The target is a DUF3143 domain-containing protein from Cyanobacteriota. The site lies mainly on its strands and neighbouring loops, where charged and hydrophobic side chains mix.

Target sequence: MTLLPTDDTPLYNHPLPEIEQWLTSMGCQQDESELHCWHITKPDWRAEVCLDIEELTVRYHPTNDSASADNVRGSGDRSIFRTFKYSLSRQDIENAVFAGP

The starting binder, an antibody Fv: VH: QVQLQQWGAGLLKPSETLSLTCAVYGGSVSDDQWSWIRQPPGKGLEWIGEIFNREFINYNPSLKSRVTMSVDTSKNQFSLKVSSVTAADTAVYFCARLSMEYPGSGVWGKGTTVTVSS VL: QSVLTQPPSASGTPGQRVSISCSGSSSNIEHSYVWWYQQLPGTAPKLLIFKDNKRPSGVPDRFSGSKSGTSASLAISGLRSEDEADYYCAAYDHGVNAWVFGTGTKVTVL

Here is the predicted structure of the unmutated complex.
């Protein structure tokens, strides 16, 4: 295991394996088909965290506790979308992303 | 193409509760996040909050204690309540869809003028 | 930061270039995309610029945006009488998890 840079380090100063290690440590699992994307499920929300070329993106969804009837196929996108620049520190991204929507 | 129509009581006394409603046409209120924004006379825009379905609600911290947003999926509407209004709550209130993913798909209602008497 | 700072007014004659500044912080403008809205009198705001410098379909290329550090700027080249309006910047503030808007700039065409 490689030690992570300090958490005040901008995310773009992390080698990719260290970003993947950090995402795993936060409870994310890499998507099997979209390898730049990770999934996380929390009691109140779930998210897709993607390492896009220009930015980190997050798509939040409800964890289907009481809204399952509202997830009708073909109703459009039922999510909240956020973007984060890689110039943010790892700590700033961690606080903004994993606190939820 | 999504369109928004909004309404609510326009004249209130201090301490009353402001209640506004926004209807969504050409889309489902459950499929997106919806915002309320207000503009006091001659002043700038202030974001009040956003709601995605009934579960994800994010309020402007300066207003959080007095604001409640809700969704009525059966009517395809979302709503804003502001409790304990004062003259400082006098503004034009807009409902809107703000979209980071598809910014050009954003849409605003025409606004509702709310006046809180002295 | 709960608000982005803009000059209260700007003016020019037809054909001139007018620039509007928007001042924020590291939690909003520096590390988030800047949006610009045009508000004609008596109407709702209309999106003019997104992602710092991109225009939605239908917005003329004489409107342009730029950003440096914690400040952003909207430029209107070839100023026309129909550009007389209020202009607002906006950004998502990841520190307080909220949208913040600028104080607004009234553009007058002389």
């Amino acid at each position: 295991m490689t030690l992570l840079p300090t958490d005040d380090t901008p995310l773009y100063n992390h080698p990719l394996p260290e970003i993947e290690q950090w995402l795993t440590s936060m409870g994310c699992q890499q998507d099997e088909s979209e390898l730049h994307c990770w999934h996380i499920t929390k009691p109140d929300w779930r998210a897709e965290v993607c390492l896009d070329i220009e930015e980190l993106t997050v798509r939040y969804h409800p964890t289907n506790d009481s809204a399952s009837a509202d997830n009708v196929r073909g109703s459009g996108d039922r999510s909240i979308f956020r973007t984060f620049k890689y110039s943010l520190s790892r700590q700033d991204i961690e606080n903004a992303v994993f606190a939820g929507p | 193409q999504v369109q928004l129509q909004q309404w609510g009581a326009g004249l209130l006394k201090p301490s009353e509760t402001l209640s506004l409603t926004c209807a969504v046409y050409g889309g489902s209120v459950s499929d997106d996040q919806w915002s309320w924004i207000r503009q006091p006379p001659g002043k700038g825009l202030e974001w009040i909050g956003e709601i995605f379905n009934r579960e994800f609600i994010n309020y402007n911290p300066s207003l959080k204690s007095r604001v409640t947003m809700s969704v009525d999926t059966s009517k395809n509407q979302f709503s804003l309540k502001v409790s304990s209004v004062t003259a400082a709550d006098t503004a034009v209130y807009f409902c809107a869809r703000l979209s980071m993913e598809y910014p050009g798909s954003g849409v605003w209602g025409k606004g509702t003028t709310v006046t809180v008497s002295s | 930061q709960s608000v982005l700072t803009q000059p209260p007014s700007a003016s020019g004659t037809p054909g001139q270039r007018v620039s509007i500044s928007c001042s924020g912080s590291s939690s909003n403008i520096e590390h988030s995309y800047v949006w610009w809205y045009q508000q004609l009198p008596g109407t709702a705001p209309k999106l003019l610029i997104f992602k710092d410098n991109k225009r939605p379909s239908g917005v003329p290329d004489r409107f342009s945006g730029s950003k440096s550090g914690t400040s952003a700027s909207l430029a209107i080249s070839g100023l026309r009488s129909e550009d007389e309006a209020d202009y607002y910047c906006a950004a998502y503030d990841h520190g307080v998890n909220a949208w913040v808007f600028g104080t607004g700039t009234k553009v007058t065409v002389l």

HC and LC mark the binder's heavy and light chains, each numbered sequentially. Every structure and every shift in binding described here is predicted, and none is measured. Each mutant is built on the best design so far, called the parent, and compared with it.

## HC position 100

Which binds the target more tightly, the HC M100->Q mutant or its parent? The mutant, by a large predicted margin, and it becomes the parent.

In CDR-H3, methionine rests against target F81 and R82. Glutamine has a similar reach but ends in an amide, which hydrogen-bonds to the backbone and side chain of target T83. HC Q33 also gains a hydrogen bond to the target F81 backbone. This strand seems to reward a partner for its polar groups.

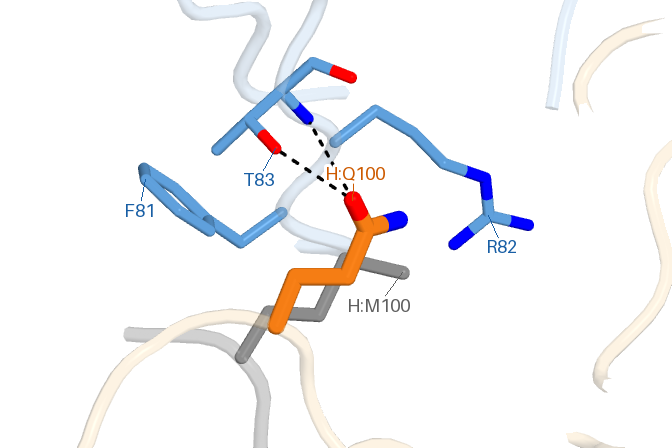
HC M100->Q, with the old side chain in gray, the new one in orange and target F81, R82 and T83 in blue. These views use one predicted model apiece and draw its polar contacts as dashes; some don't hold up in repeat predictions, and the text doesn't count them.

## HC positions 30 and 102, LC position 51

What happens to binding when the binder carries HC S30->N/HC Y102->D/LC K51->R? It is predicted to deteriorate, so the parent stays.

Neither HC position holds a steady contact with the target, before or after. In CDR-L2, arginine keeps the salt bridge that lysine makes with target E55. The contacts do not explain the loss or single out a change.

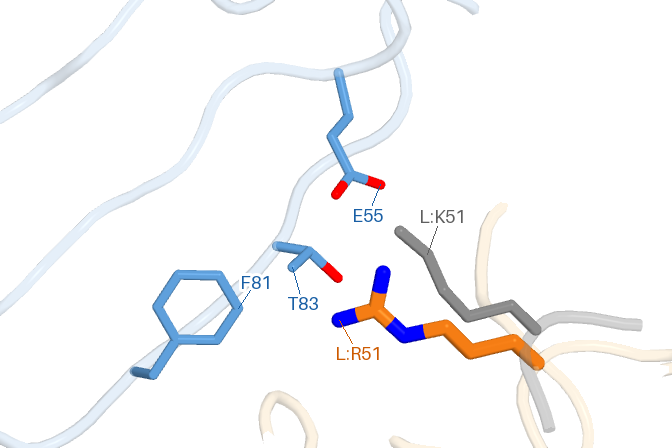
LC K51->R beside target E55, F81 and T83.

## HC position 53

Does HC N53->D make this a weaker binder? No, predicted binding is about the same, and the change is not kept.

This CDR-H2 asparagine only grazes target P62, and aspartate has no lasting contact, so there is apparently little to lose.

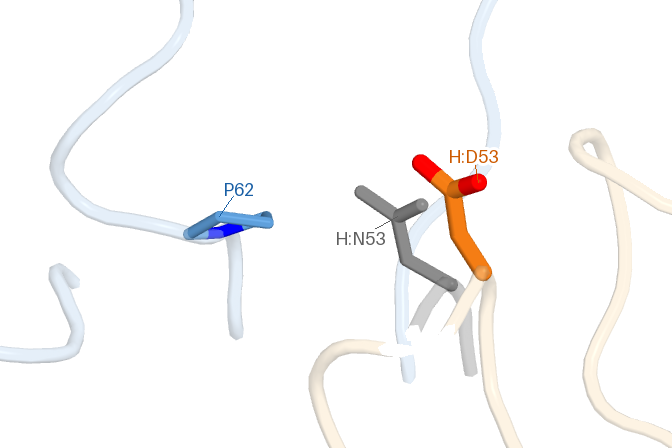
HC N53->D with target P62.

## LC position 31

Before LC H31->D goes on an order sheet, does it hurt binding? Yes, predicted binding suffers badly, and histidine stays.

In CDR-L1, histidine hydrogen-bonds to target S87 and lies against S87 and L88. The mutant cannot be placed reliably on the target, so its contacts are unknown. A short, charged side chain is plausibly a poor substitute for a ring beside leucine.

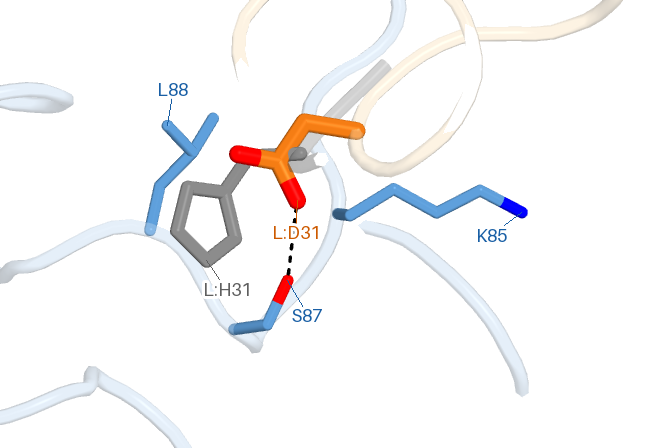
LC H31->D with target K85, S87 and L88.

## HC position 31

Compare the HC D31->K mutant with the parent: which binds more tightly? Neither; they look equivalent in the prediction, and the parent is retained.

Aspartate in CDR-H1 brushes target D77 and R78. Lysine forms a salt bridge with D77, and its backbone hydrogen-bonds to that of R78. These bring no clear gain, perhaps because the pairing only repays the cost of shedding water and ordering a flexible side chain.

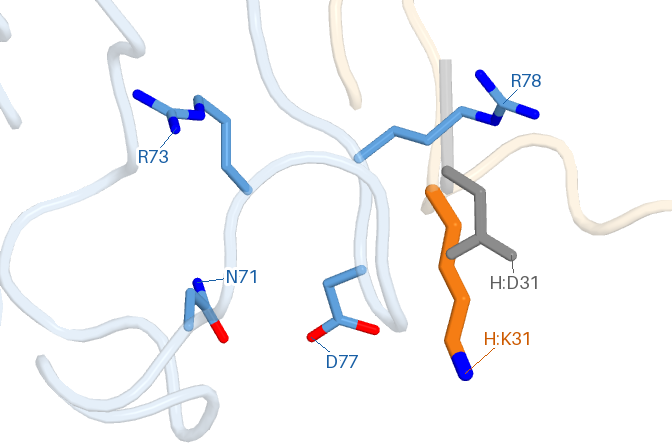
HC D31->K near target N71, R73, D77 and R78.

## LC position 92

How does binding respond to LC Y92->W? It is predicted to improve, and this mutant becomes the parent.

The CDR-L3 tyrosine lies against target R82 and hydrogen-bonds to it. Tryptophan keeps the packing without the bond. Its broader ring may suit arginine's flat, charged end better, and the tyrosine's bond appears dispensable.

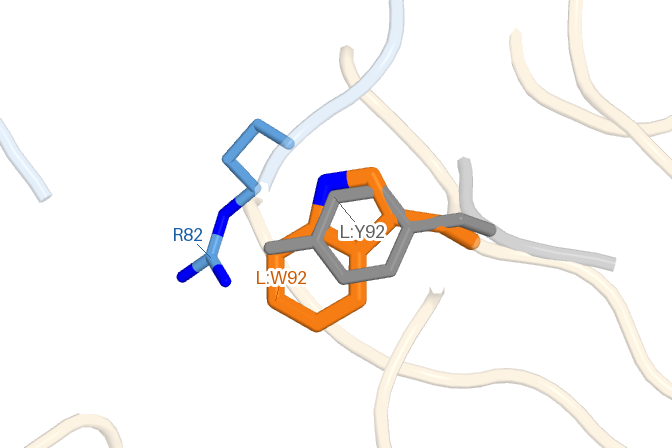
LC Y92->W next to target R82.

## HC position 30

Does HC S30->N on its own weaken the binder? No, computed binding is essentially unchanged, so the parent stands.

Serine in CDR-H1 has no steady target partner, and asparagine only just reaches target R78. This hints that the earlier loss with HC S30->N/HC Y102->D/LC K51->R involves the other changes, although the parent differs.

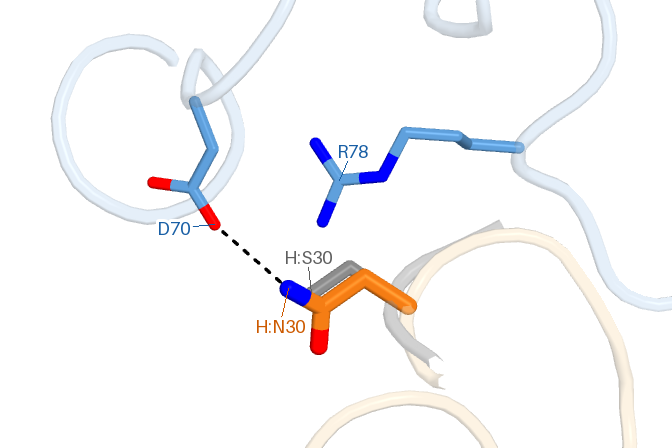
HC S30->N with target D70 and R78.

## HC positions 52, 55 and 56

Would HC F52->L/HC E55->G/HC F56->Y hurt binding? Yes, binding is expected to suffer, and the changes are dropped.

All sit in CDR-H2. Leucine keeps the contacts of HC F52 with target P62, R78, S79 and I80, while glycine loses the glutamate's contact with P62. At HC 56, tyrosine retains target I80 and P101 and hydrogen-bonds to R82, but leaves W45, Y60, H61 and P62. The bond from HC Q33 to the target F81 backbone also goes. Uncovering that ring-rich patch is a plausible cost, though no change is isolated.

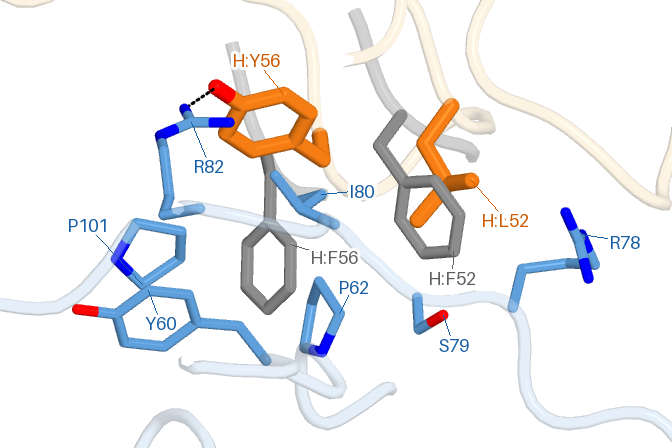
HC F52->L/HC F56->Y among target Y60, P62, R78, S79, I80, R82 and P101.

## HC position 58

Which holds the target more tightly, HC N58->Y or the parent? The parent does, by a wide computed margin, and it is kept.

Asparagine in CDR-H2 lightly touches target R82 and P101. Tyrosine presses against P101, the last residue of the target sequence, and hydrogen-bonds to its backbone. The added contacts do not explain the loss; the ring may be too bulky for this spot.

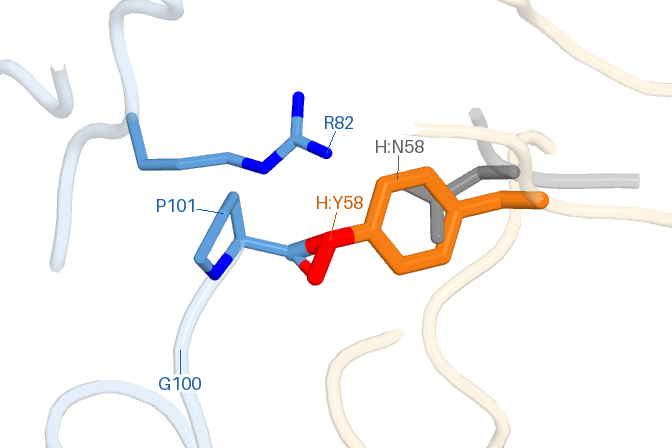
HC N58->Y beside target R82, G100 and P101.

## HC position 101

What becomes of binding with HC E101->V? It is predicted to deteriorate sharply, so glutamate stays.

This CDR-H3 glutamate forms a salt bridge with target R59 and leans on F81. Valine is uncharged and shorter, so it presumably cannot fill that role. No trustworthy arrangement of the complex emerges for the mutant.

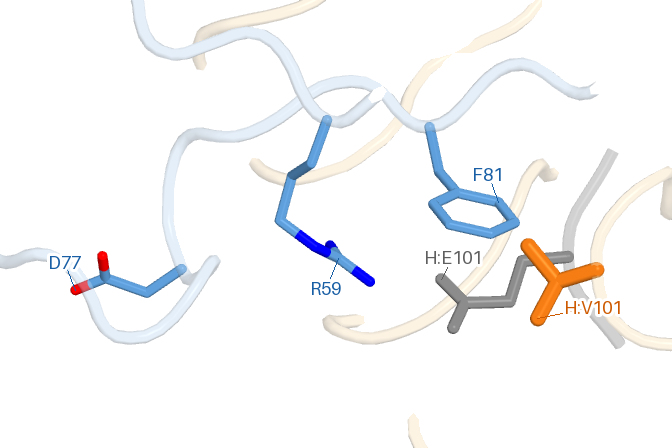
HC E101->V with target R59, D77 and F81.

## HC positions 28 and 100, LC position 32

Does HC S28->F/HC Q100->P/LC S32->Q make a weaker binder? Yes, weaker in the prediction, and the parent carries on.

HC 28 has no stable target contact either way. Proline at HC 100 merely skims target F81, giving up glutamine's packing against R82 and hydrogen bonds to T83. LC 32 trades a faint contact with target K85 for a hydrogen bond to the T83 backbone. HC Q33 loses its bond to target F81, and HC E55 comes near the like charge of target D65. Losing the glutamine at HC 100 is a likely contributor, but cannot be separated from the rest.

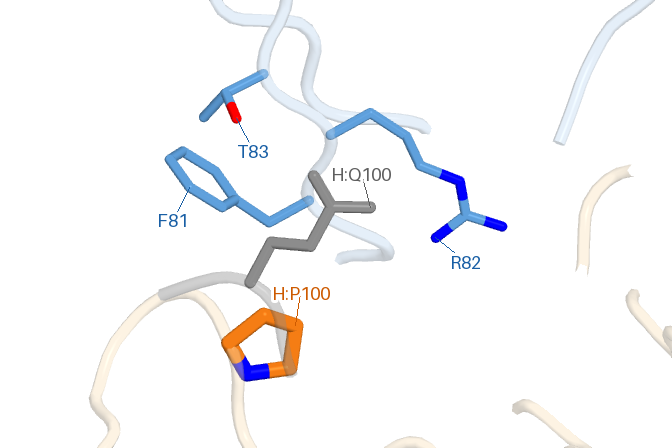
HC Q100->P alongside target F81, R82 and T83.

## HC position 53 again

Before HC N53->Y is ordered, is there a cost to binding? Yes, modelled binding suffers, and the change is left behind.

Asparagine's glancing contact with target P62 gives way to a similarly faint one between tyrosine and target R73, which explains little. Since aspartate is tolerated here, size may be the difficulty.

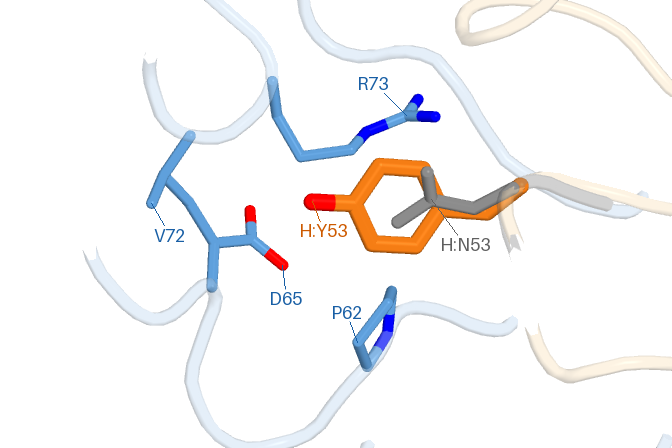
HC N53->Y near target P62, D65, V72 and R73.

## HC position 55

Set HC E55->V against the parent: which is the tighter binder? The parent is predicted to be much tighter, and it remains in place.

Glutamate in CDR-H2 rests on target P62. With valine, the binder sits differently on the target and this position meets target D92 instead. The whole interface has shifted, so the loss may reach well beyond the contact with P62.

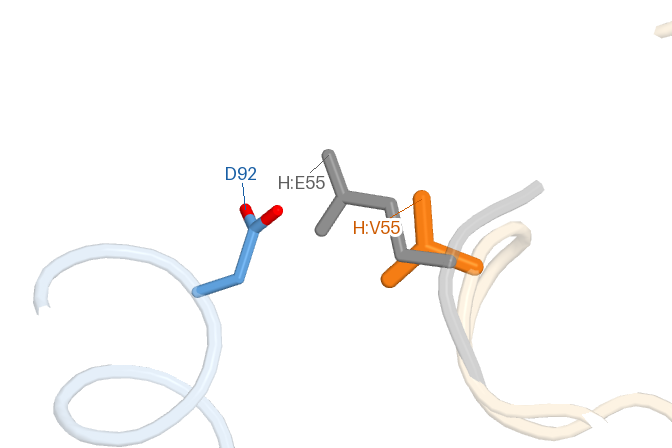
HC E55->V by target D92, with the old binder overlaid on the new pose.

## HC positions 30 and 53, LC position 92

What happens to binding with HC S30->N/HC N53->D/LC W92->R? It is predicted to improve, and all three changes pass into the parent.

HC 30, previously without a steady partner, hydrogen-bonds through its backbone to target R78. HC 53 leaves target P62 and sits near the like charge of D65. At LC 92, packing against target R82 gives way to one arginine close to another. LC N97 gains a hydrogen bond to target R82, while HC Q33 loses its bond to target F81 and HC F56 its contact with target Y60.

Like charges usually repel, so the contacts explain this only partly; the new bonds may outweigh the costs. Each HC change is neutral alone in an earlier parent, which points to the arginine or the combination without settling which.

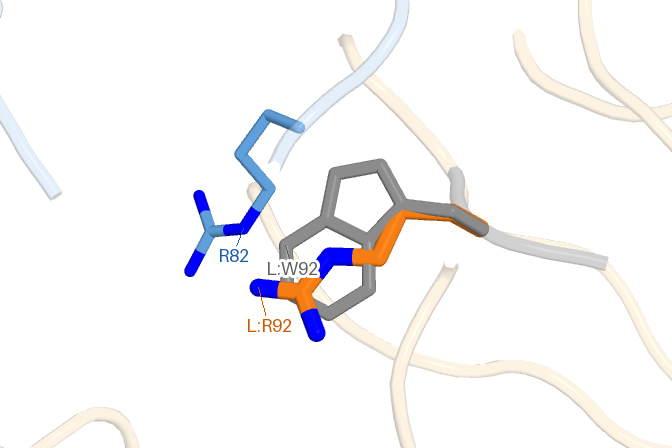
LC W92->R beside target R82.

## HC positions 33, 52 and 56

Is the binder weaker with HC Q33->E/HC F52->Q/HC F56->N? Yes, it is predicted to be weaker, and none of these is kept.

Glutamate in CDR-H1 keeps the contact with target I80 and adds a salt bridge to R82. The CDR-H2 amides, however, touch only I80, whereas the phenylalanines together also cover target W45, H61, P62, R78, S79 and P101. HC N30 gains packing against target R78 and LC N97 a hydrogen bond to the target P101 backbone, while HC Q100 comes off target R82. The new contacts apparently cannot replace broad aromatic packing.

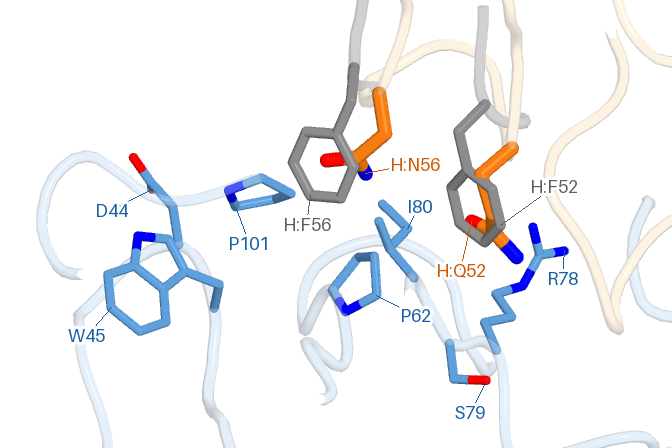
HC F52->Q/HC F56->N among target D44, W45, P62, R78, S79, I80 and P101.

## LC position 97

If LC N97->Y goes on the order sheet, does binding pay for it? Yes, heavily in the prediction, so asparagine stays.

In CDR-L3, asparagine hydrogen-bonds to target R82. Tyrosine instead lies against target D44, W45, A99, G100 and P101 and bonds to the P101 backbone, with the binder repositioned. The ring probably does not fit the parent's arrangement, and its own contacts say little about the interface as a whole.

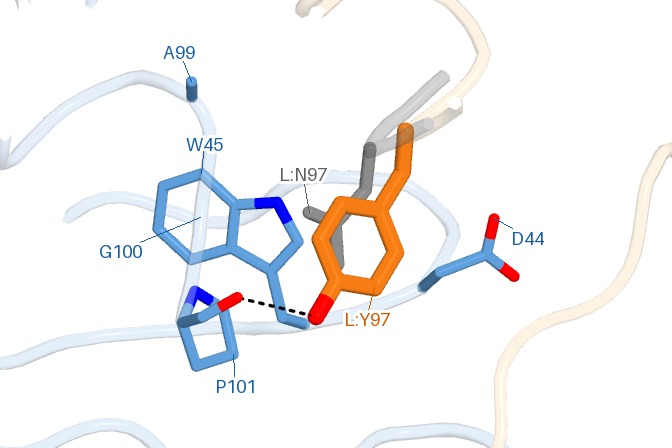
LC N97->Y with target D44, W45, A99, G100 and P101, the old binder superimposed on the new pose.

## LC position 92 again

Compare LC R92->Y with the parent: which binds more tightly? The parent, by a large predicted margin, so arginine is retained.

Restoring tyrosine removes the like-charge pairing and brings back packing and a hydrogen bond with target R82, which looks favorable locally. Elsewhere, though, HC N58 loses its hydrogen bond to the target P101 backbone. This isolates an advantage of arginine over tyrosine in this parent, possibly through how the neighbouring residues settle.

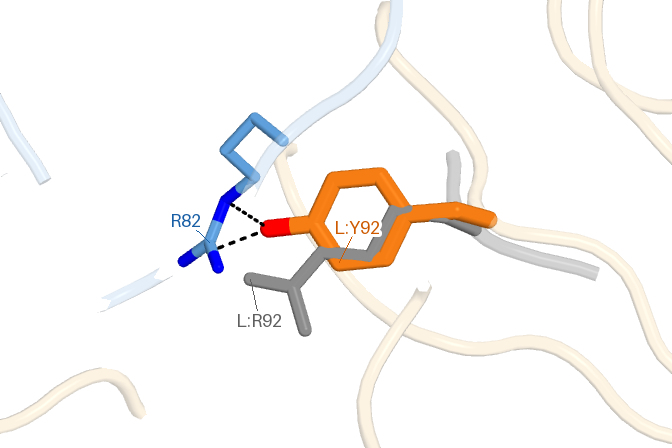
LC R92->Y with target R82.

## The resulting design

Which design is best overall? The one carrying HC S30->N/HC N53->D/HC M100->Q/LC Y92->R, which is predicted to bind far better than the start and has a confidently modelled interface.

Its sequence: VH: QVQLQQWGAGLLKPSETLSLTCAVYGGSVNDDQWSWIRQPPGKGLEWIGEIFDREFINYNPSLKSRVTMSVDTSKNQFSLKVSSVTAADTAVYFCARLSQEYPGSGVWGKGTTVTVSS VL: QSVLTQPPSASGTPGQRVSISCSGSSSNIEHSYVWWYQQLPGTAPKLLIFKDNKRPSGVPDRFSGSKSGTSASLAISGLRSEDEADYYCAARDHGVNAWVFGTGTKVTVL

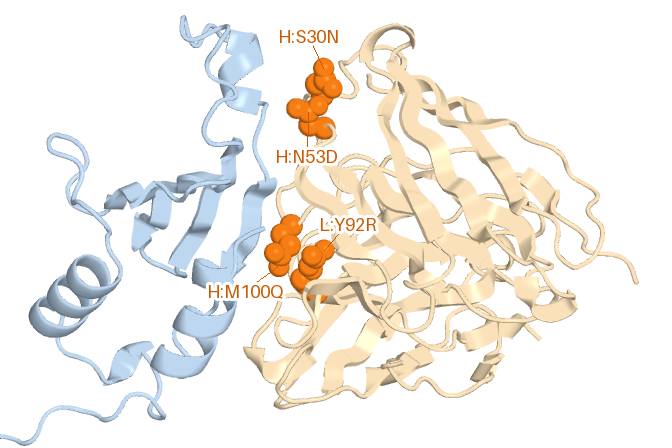
The whole final complex, with the target in pale blue, the binder in pale orange and side chains that differ from the start as orange spheres.

What does this target want from a binder? The predictions favor phenylalanines at HC 52 and 56 over the target patch around W45, P62 and I80, though these are tested only in combined changes. They favor glutamine at HC 100 to hydrogen-bond with target T83, glutamate at HC 101 for target R59, and histidine at LC 31 against target S87 and L88. The modelled interface also includes salt bridges from HC E50, LC K51 and LC D52 to target R82, E55 and K85, respectively.

Around target R82 and P101, the predictions favor compact asparagines at HC 58 and LC 97, and arginine or tryptophan over tyrosine at LC 92. HC 30 and 31 tolerate the polar changes tried. The predictions argue against tyrosine at HC 53, HC 58 or LC 97, valine in place of HC E55 or E101, and aspartate at LC 31. They also caution against choosing a side chain for an added local contact alone, since several mutants gain one and fare no better, or much worse.